User: A tryptophan at the end of a helix is the landmark of the site I am studying on a toxin from Novosphingobium. The binder is an antibody Fv.

Target: MRVLEFSRAAVADLARIWRYSSANWGAQQADCYARELRYACRQLADGRKIGRMTIAQDGMFKLRSGAHMIYYRMTTKQVTVIRVLHAKQDVDRHL

Starting design: VH: QVQLQQSGPELVRPGVSVKISCKGSGYTFTDGSIHWVKQSHAESLEWIGVILPFSLRKNYNQKFKDKATMTVDISSSTAYLELARLTSEDSAIYYCARIGFEEAHNTYWGQGTLVTVSS VL: DIVMTQTPKFLLVSAGDKVTITCKASQSVSNAVTWYQQKPGQSPKLLIYYASTRKTGVPDRFTGSGYGTDFTFTISTVQAEDLAVYFCQQYYSNPFTFGGGTKVEIK

Predicted complex (target, then binder):
């Protein structure tokens, strides 16, 4: 199994998503959604899910989870989550 | 600075609808959520719901699901609350409030819109 | 719905007194509580969020504490301009219910 790591930007993205979700649907649903995002990231590391290669950057993959897109890089030993962005955001502005 | 300017007071008869506006300025309108709150008297606040201009998602208090409709017009940076089939129990001050995403709980309120339903 | 039971309903105090207001939630709301101040003729103003975090620019005399079901809001040395109705609100789950309010008057 690969080691799962998060970039500093991805950690900040997850915090923003939690604040957004908690303000709009409450802290209980925000916690549930945050767990679902983290679970999707673990599935990438465990090999249970595989994202698509992104056209925007060679060596970058993406996987949709809920309303968000998980951008990550993968080696034989490691999955590194680079960003977690809303699926409708401008990729060029955030990557 | 963030400002929310609400439409003026409404005096209406029972059975009609009213539409309240809330114009935002001093921030990017899609960078935040708009909440609506009913104040029936000084010590009675009720949360009506929230609308997200960025995604157009809505989340209503079930109590208001058949009474209230929230919409936005992004081009004019304006949120709307429509109240249907008004009764005297709908007489209240209605507030819009913006919660921003950049800083935790950057909350700003409109000045309120008085709705009076008279026979 | 989560009921927020706020006490007391009314306080008449002198300037410099300590004010303590409590809210009890009918079930756990974690730290998902805000405190609002509404001065006469004004809209509500957020003072405290996450149960205990002061919003930027809110004076140090306003504090909040609590977790789960029991929450406390305190004005350490009340001032004349603190005359208002104070509300708690939970934002743990829909609907985001308010407490019944506490009217604070200064003699």
């Amino acid at each position: 199994m690969r080691v799962l790591e998060f970039s500093r930007a991805a950690v900040a993205d997850l915090a923003r998503i939690w604040r957004y979700s908690s303000a709009n649907w409450g802290a209980q649903q925000a916690d549930c959604y945050a767990r679902e995002l983290r679970y999707a990231c673990r599935q990438l590391a465990d090999g249970r899910k595989i994202g698509r290669m992104t056209i925007a950057q060679d060596g970058m993959f993406k996987l949709r989870s809920g309303a968000h897109m998980i951008y990550y890089r993968m080696t034989t030993k490691q999955v590194t989550v680079i960003r977690v962005l809303h699926a409708k955001q401008d990729v060029d502005r955030h990557l | 600075q963030v400002q929310l300017q609400q439409s003026g007071p409404e005096l209406v008869r029972p059975g009609v609808s009213v539409k309240i506006s809330c114009k935002g300025s001093g921030y990017t309108f899609t960078d935040g959520s708009i909440h609506w709150v009913k104040q029936s008297h000084a010590e009675s606040l009720e949360w009506i719901g929230v609308i997200l201009p960025f995604s157009l998602r809505k989340n209503y208090n079930q109590k208001f699901k058949d009474k209230a409709t929230m919409t936005v017009d992004i081009s004019s940076s304006t949120a709307y609350l429509e109240l249907a089939r008004l009764t005297s129990e709908d007489s209240a001050i209605y507030y819009c409030a913006r919660i921003g995403f950049e800083e935790a709980h950057n909350t700003y309120w409109g000045q309120g819109t008085l709705v009076t339903v008279s026979s | 719905d989560i009921v927020m039971t706020q006490t007391p309903k009314f306080l008449l105090v002198s300037a410099g007194d300590k004010v303590t207001i409590t809210c009890k939630a009918s079930q756990s709301v974690s730290n998902a509580v805000t405190w609002y101040q509404q001065k006469p003729g004004q809209s509500p103003k957020l003072l405290i969020y996450y149960a205990s975090t002061r919003k930027t620019g809110v004076p140090d005399r306003f504090t909040g504490s609590g977790y789960g079901t029991d929450f406390t809001f305190t004005i350490s040395t009340v001032q004349a301009e603190d005359l208002a109705v104070y509300f708690c609100q939970q934002y743990y789950s829909n609907p985001f219910t308010f407490g019944g309010g506490t009217k604070v008057e200064i003699k």

How should I read the comparisons?

Advisor: All structures and binding outcomes here are predicted by a model, and none is measured in an assay. Each design is built on the best design so far and compared with it. Numbering is sequential along each chain, without an antibody scheme. The starting design has no reliable placement on the toxin.

User: Does heavy-chain L52F with light-chain A32Y weaken or strengthen the grip?

Advisor: The pair weakens the predicted grip. Both substitutions put aromatic rings in place of smaller aliphatic groups, in CDR-H2 and CDR-L1 respectively. The binder docks uncertainly before and after, so contacts cannot explain the decline.

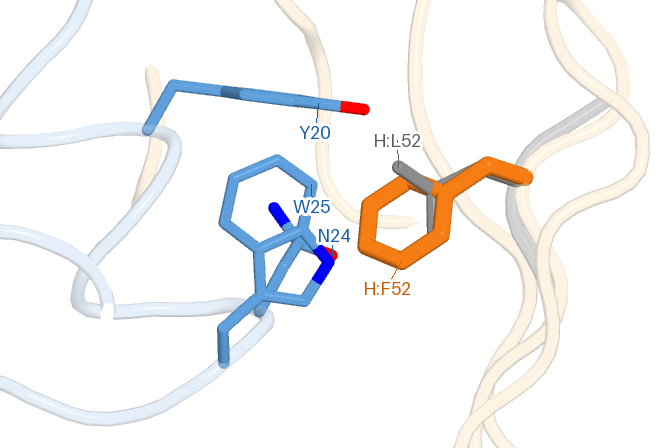
Heavy-chain L52F with the old binder laid onto the new pose, showing the old side chain in gray, the new in orange and target Tyr20, Asn24 and Trp25 in blue. In every panel, a dashed line is a polar contact in that particular model; the text follows the consensus of the predictions, so the two can differ.

User: Tell me if heavy-chain R57K compromises binding.

Advisor: No, predicted binding is about the same. This CDR-H2 substitution preserves a long, positively charged side chain, and the placement stays uncertain. The starting design remains the reference.

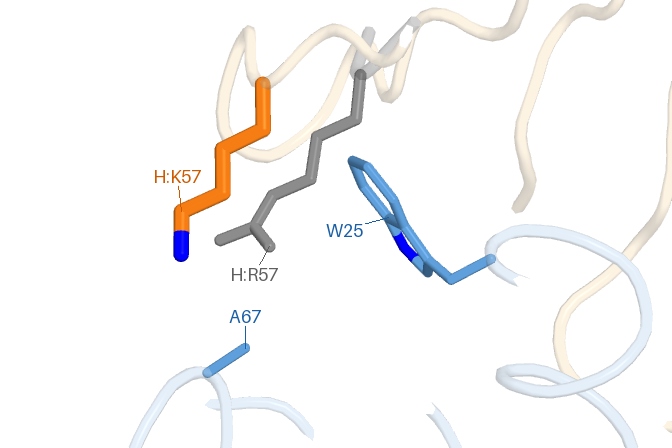
Heavy-chain R57K, with target Trp25 and Ala67.

User: How does heavy-chain S33G/L52F with light-chain Y92W affect recognition?

Advisor: Modelled recognition suffers. CDR-H1 loses a small hydroxyl side chain, while CDR-H2 and CDR-L3 gain bulk. There is still no dependable pose to interpret, and no substitution can be singled out.

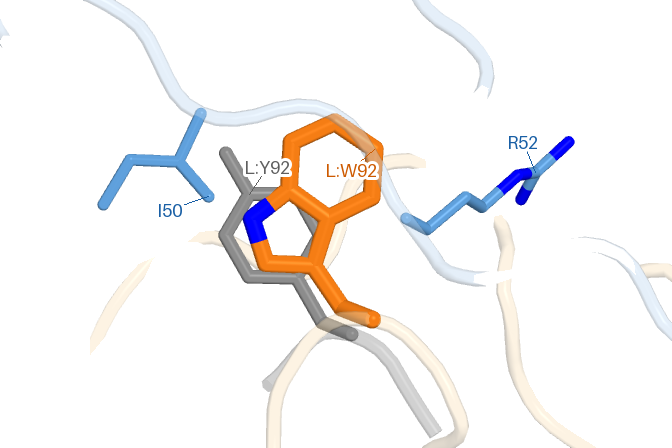
Light-chain Y92W, with the old binder laid onto the new pose and target Ile50 and Arg52 drawn.

User: Evaluate heavy-chain S33D/R57E/F101M against the best design so far.

Advisor: It probably underperforms the starting design in the prediction. CDR-H1 gains a negative charge, a CDR-H2 charge is reversed, and CDR-H3 trades a ring for a flexible chain. Neither design settles convincingly on the toxin, leaving the cause open.

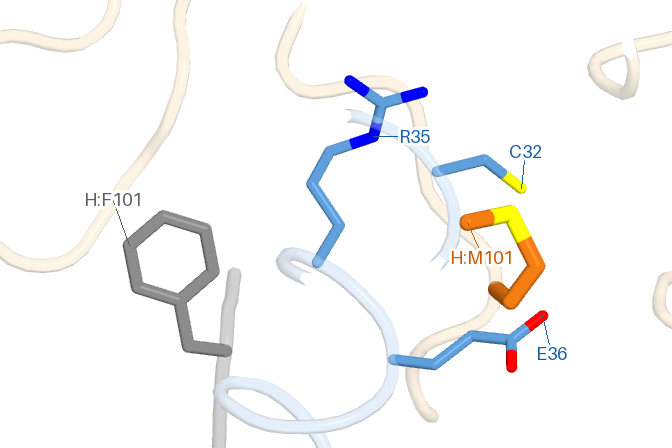
Heavy-chain F101M, with the old binder laid onto the new pose and target Cys32, Arg35 and Glu36 drawn.

User: Give me a call on heavy-chain S55D/I99V: keep, cut, or indifferent?

Advisor: Keep; predicted binding improves, and this becomes the best design so far. A credible pose now emerges. Heavy-chain Asp55 in CDR-H2 hydrogen-bonds to target His86, while heavy-chain Val99 in CDR-H3 just brushes target Tyr20, Ala23 and Asn24. A carboxylate is a good partner for histidine and may help anchor the binder, though this comparison cannot separate the two substitutions.

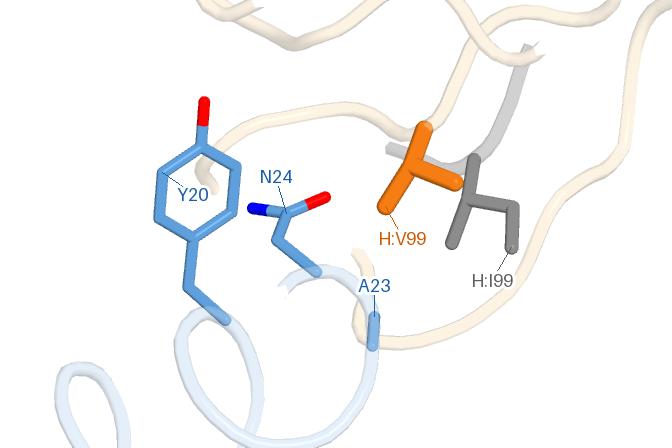
Heavy-chain I99V, with target Tyr20, Ala23 and Asn24.

User: Does heavy-chain R57F/K58F loosen or tighten the grip?

Advisor: It loosens the predicted grip greatly. In CDR-H2, heavy-chain Arg57 rests against target Trp25, which heavy-chain Lys58 only grazes. With phenylalanine at both positions, the pose becomes unreliable. A flexible, positive side chain may suit the tryptophan ring better than a rigid aromatic one, but either substitution could be responsible.

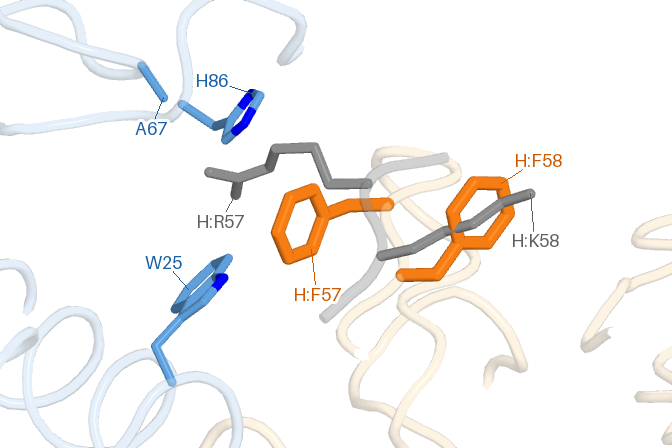
Heavy-chain R57F/K58F, with target Trp25, Ala67 and His86.

User: Tell me whether light-chain Y92N compromises binding.

Advisor: Yes, computed binding is compromised. Light-chain Tyr92 in CDR-L3 forms backbone-to-backbone hydrogen bonds with target Ala27 and Gln28 and lies against the latter. Asparagine offers the same backbone groups, yet the placement turns uncertain. This suggests that the ring's packing helps hold the loop where its backbone can pair.

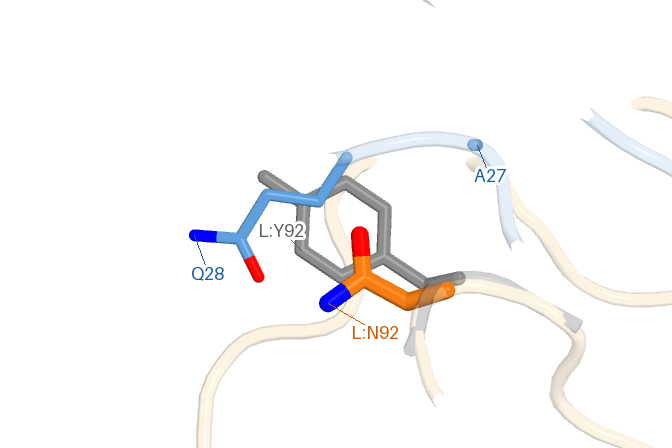
Light-chain Y92N, with target Ala27 and Gln28.

User: What does light-chain Y91D do to recognition?

Advisor: Predicted recognition suffers badly. Light-chain Tyr91, also in CDR-L3, contacts target Ser22 and pairs its backbone with that of target Ala27. With aspartate, no clear docking remains. Removing the ring and putting a charge in a possibly sheltered spot could both be costly.

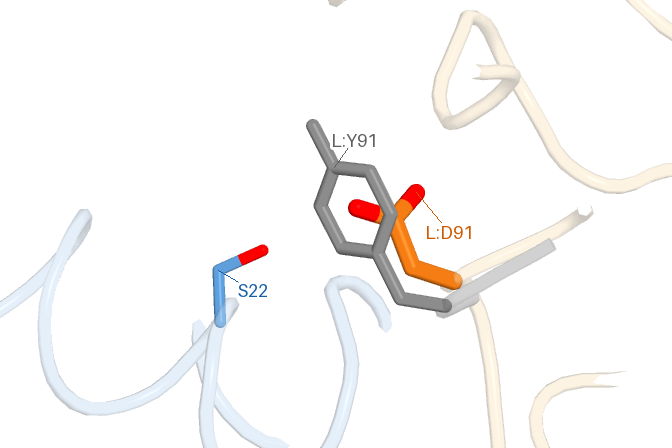
Light-chain Y91D, with target Ser22.

User: Evaluate heavy-chain F54L/R57K with light-chain A32I against the best design so far.

Advisor: It is predicted to outperform that design, and all three substitutions carry forward. Light-chain Ile32 sits against target Ala27, which the alanine hardly reaches. In CDR-H2, heavy-chain Leu54 keeps the phenylalanine's contacts with target His86 and Lys88 but gives up Gln89, and heavy-chain Lys57 takes over the packing against target Trp25. Light-chain Tyr91 also loses its contact with target Ser22.

The longer hydrophobic reach of isoleucine is a plausible source of the gain, though it is not tested alone.

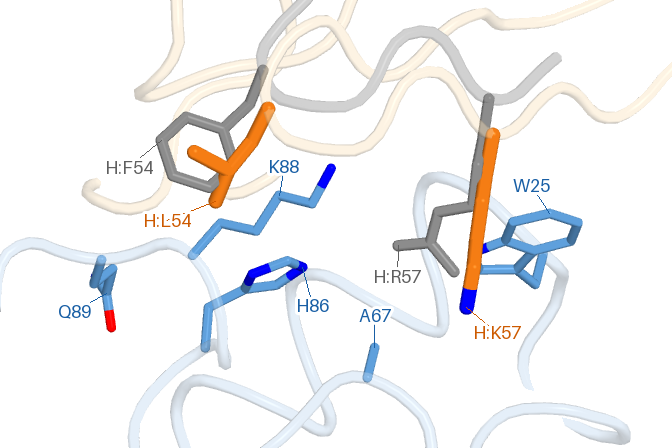
Heavy-chain F54L/R57K, with target Trp25, Ala67, His86, Lys88 and Gln89.

User: Keep, cut, or indifferent on heavy-chain G32E/S33N with light-chain F96L?

Advisor: Cut; modelled binding worsens sharply. Before the change, heavy-chain Gly32 and Ser33 in CDR-H1 hydrogen-bond through their backbones to target Tyr20, and the serine also packs against it and bonds to target Asn24. Light-chain Phe96 in CDR-L3 covers target Asn24, Trp25 and Gly26. Afterwards the binder has no trustworthy pose. Crowding in CDR-H1, loss of the ring, or both may be to blame.

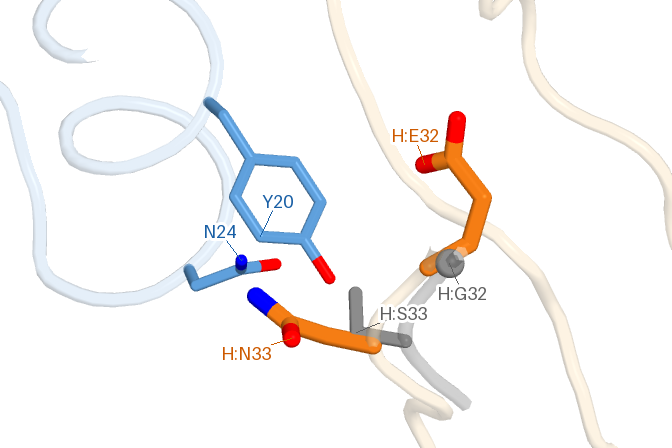
Heavy-chain G32E/S33N, with the variant laid onto the earlier design's pose and target Tyr20 and Asn24 drawn.

User: Does heavy-chain D55S weaken or strengthen the grip?

Advisor: It weakens the expected grip by a wide margin. Heavy-chain Asp55 hydrogen-bonds to target His86 and nestles against both that residue and target Lys88, whereas serine merely skims target Tyr20. The effect spreads: heavy-chain Gly32 and Ser33 lose their hold on that tyrosine, and a new backbone hydrogen bond from heavy-chain Phe101 to target Arg19 does not compensate.

This reversal isolates the aspartate's value. Its negative charge probably suits the histidine and lysine, helping to keep the neighbouring loop aligned.

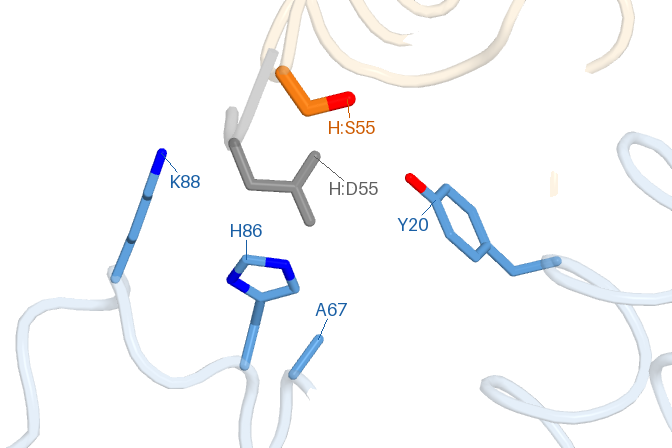
Heavy-chain D55S, with target Tyr20, Ala67, His86 and Lys88.

User: Tell me if light-chain Y50R compromises binding.

Advisor: Yes, predicted binding is severely compromised. Light-chain Tyr50 in CDR-L2 leans on target Trp18, and with arginine the docking becomes doubtful. Arginine can stack on tryptophan in principle, but here an uncharged ring seems to fit better, perhaps because target Arg19 is close by.

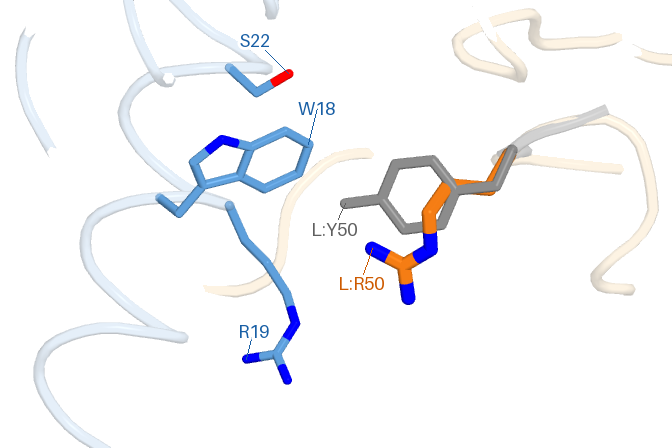
Light-chain Y50R, with target Trp18, Arg19 and Ser22.

User: Help me understand the effect of heavy-chain S33T/L52F on recognition.

Advisor: Computed recognition suffers heavily. Heavy-chain Ser33 hydrogen-bonds to target Tyr20 and Asn24, and heavy-chain Leu52 presses against the same asparagine. Enlarging both leaves no convincing pose, even though threonine retains a hydroxyl. Space around target Asn24 may be tight, but the substitutions' separate costs are unknown.

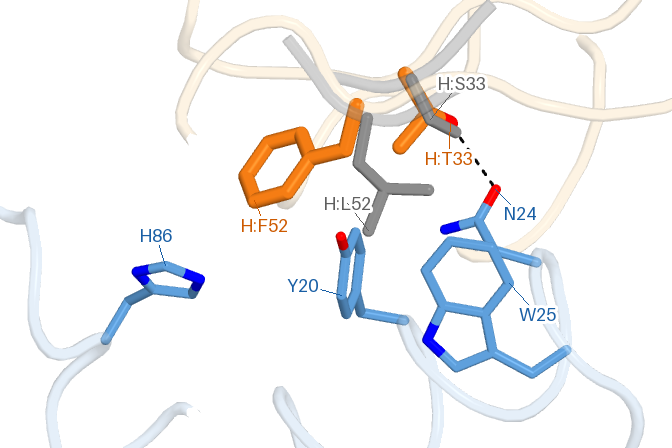
Heavy-chain S33T/L52F, with target Tyr20, Asn24, Trp25 and His86.

User: How does light-chain Y91F compare with the best design so far?

Advisor: It probably outperforms it, according to the prediction, and is carried forward. Light-chain Phe91 retains the backbone pairing with target Ala27 and adds packing against target Ala23. Only the hydroxyl is removed, so the plain ring may settle more easily beside that alanine's methyl group. A preference for a nonpolar ring also fits the earlier result with aspartate.

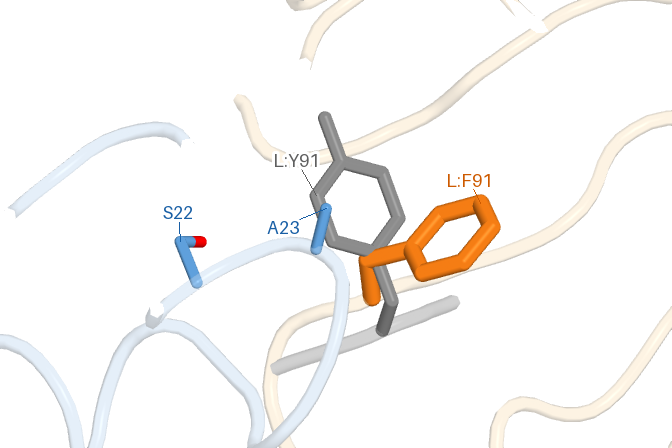
Light-chain Y91F, with target Ser22 and Ala23.

User: Give me a call on light-chain F91N: keep, cut, or indifferent?

Advisor: Cut; predicted binding falls steeply. The packing against target Ala23 and the backbone bond to target Ala27 both disappear, leaving light-chain Asn91 in glancing contact with target Ser22, Gly26 and Ala27. Since neutral asparagine fares poorly as well as aspartate, losing the ring appears costly regardless of charge.

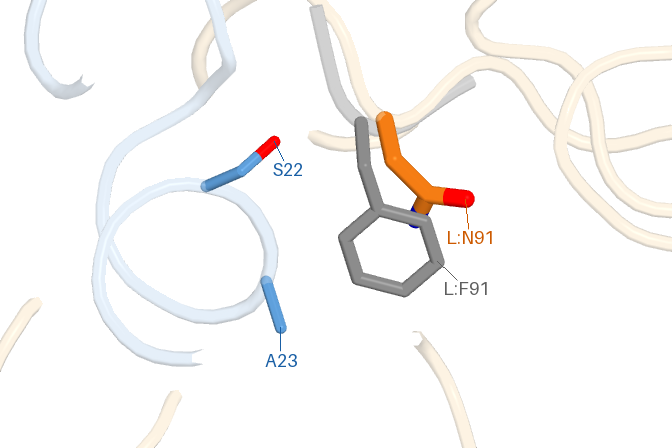
Light-chain F91N, with target Ser22 and Ala23.

User: Is the grip weaker or stronger with heavy-chain L56G and light-chain K55Q?

Advisor: The modelled grip is much weaker. These positions, in CDR-H2 and CDR-L2 respectively, make no lasting contact with the toxin before or after, yet light-chain Tyr50 loses its packing against target Trp18. Their own contacts offer no explanation, so altered loop shape or flexibility is only a possibility.

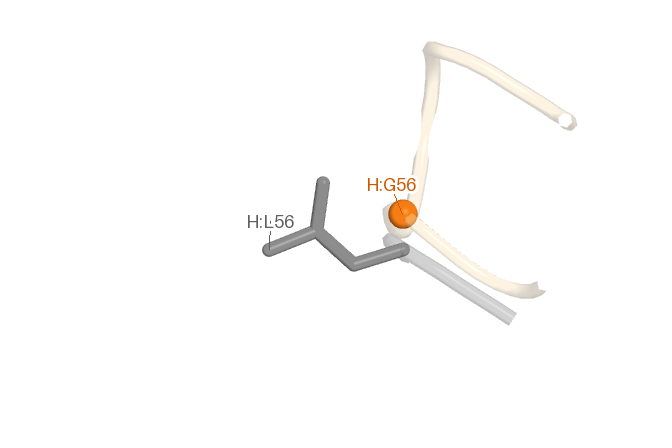
Heavy-chain L56G, with no target residue near enough to draw.

User: Tell me if heavy-chain K58T with light-chain F91N/N94S compromises binding.

Advisor: Yes, binding is predicted to be worse. Heavy-chain Thr58 loses the lysine's faint contact with target Trp25, while light-chain Ser94 in CDR-L3 gains one that the asparagine lacks. Light-chain Asn91 keeps the backbone bond to target Ala27 but loses the packing against target Ala23, which light-chain Phe96 picks up. The decline is smaller than with F91N alone, so one or both accompanying substitutions may cushion the loss of the ring.

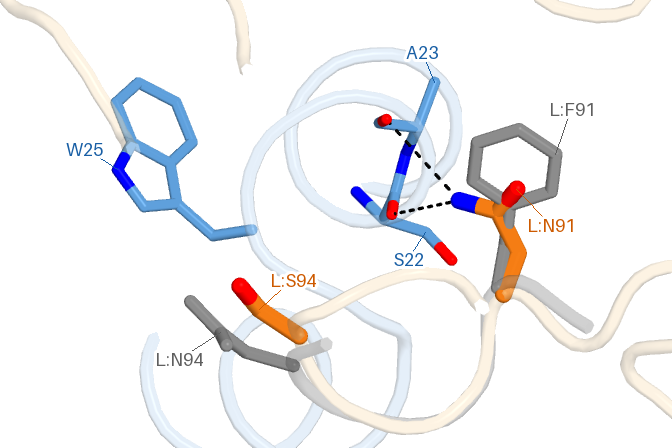
Light-chain F91N/N94S, with target Ser22, Ala23 and Trp25.

User: Which design is best overall?

Advisor: It is the one carrying heavy-chain F54L/S55D/R57K/I99V and light-chain A32I/Y91F. Its predicted binding is far better than the starting design's, although confidence in its interface is only moderate.

Final design: VH: QVQLQQSGPELVRPGVSVKISCKGSGYTFTDGSIHWVKQSHAESLEWIGVILPLDLKKNYNQKFKDKATMTVDISSSTAYLELARLTSEDSAIYYCARVGFEEAHNTYWGQGTLVTVSS VL: DIVMTQTPKFLLVSAGDKVTITCKASQSVSNIVTWYQQKPGQSPKLLIYYASTRKTGVPDRFTGSGYGTDFTFTISTVQAEDLAVYFCQQFYSNPFTFGGGTKVEIK

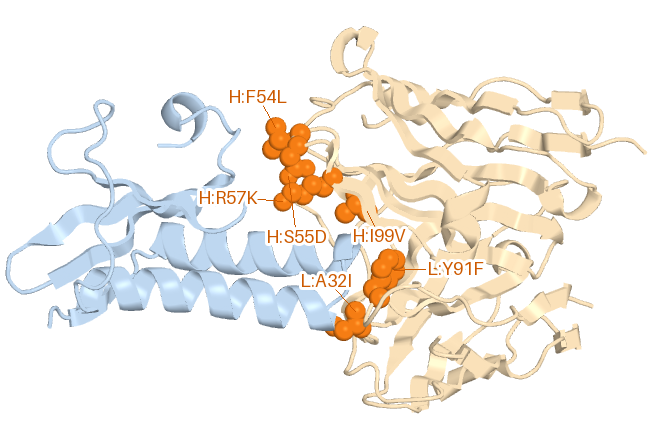
The whole final complex, with the target in pale blue, the binder in pale orange and side chains that differ from the start as orange spheres.

User: What does this target want from a binder?

Advisor: The predictions favor aspartate at heavy-chain position 55, facing target His86 and Lys88, and phenylalanine at light-chain position 91, against target Ala23. They also favor keeping the rings of light-chain Tyr50 on target Trp18 and light-chain Tyr92 on target Gln28. Single substitutions support each of these choices.

Other preferences rest on combined substitutions. Target Asn24 seems to suit a small heavy-chain Ser33, an aliphatic heavy-chain Leu52 and an aromatic light-chain Phe96. Target Trp25 accepts lysine or arginine at heavy-chain position 57. Aliphatic packing comes from light-chain Ile32 at target Ala27 and heavy-chain Leu54 at target His86 and Lys88.

The modelled interface also includes hydrogen bonds from heavy-chain His35 and Asn59 to target Asn24, packing of heavy-chain Val99, Phe101 and Ala104 around target Tyr20, and a salt bridge from heavy-chain Glu102 to target Arg16. None of these is tested individually.

The predictions argue against replacing the light-chain rings with small polar or charged side chains, adding bulk around target Asn24, or putting phenylalanines at both heavy-chain positions 57 and 58. They also favor caution with loop residues that do not touch the toxin, since these may position the ones that do.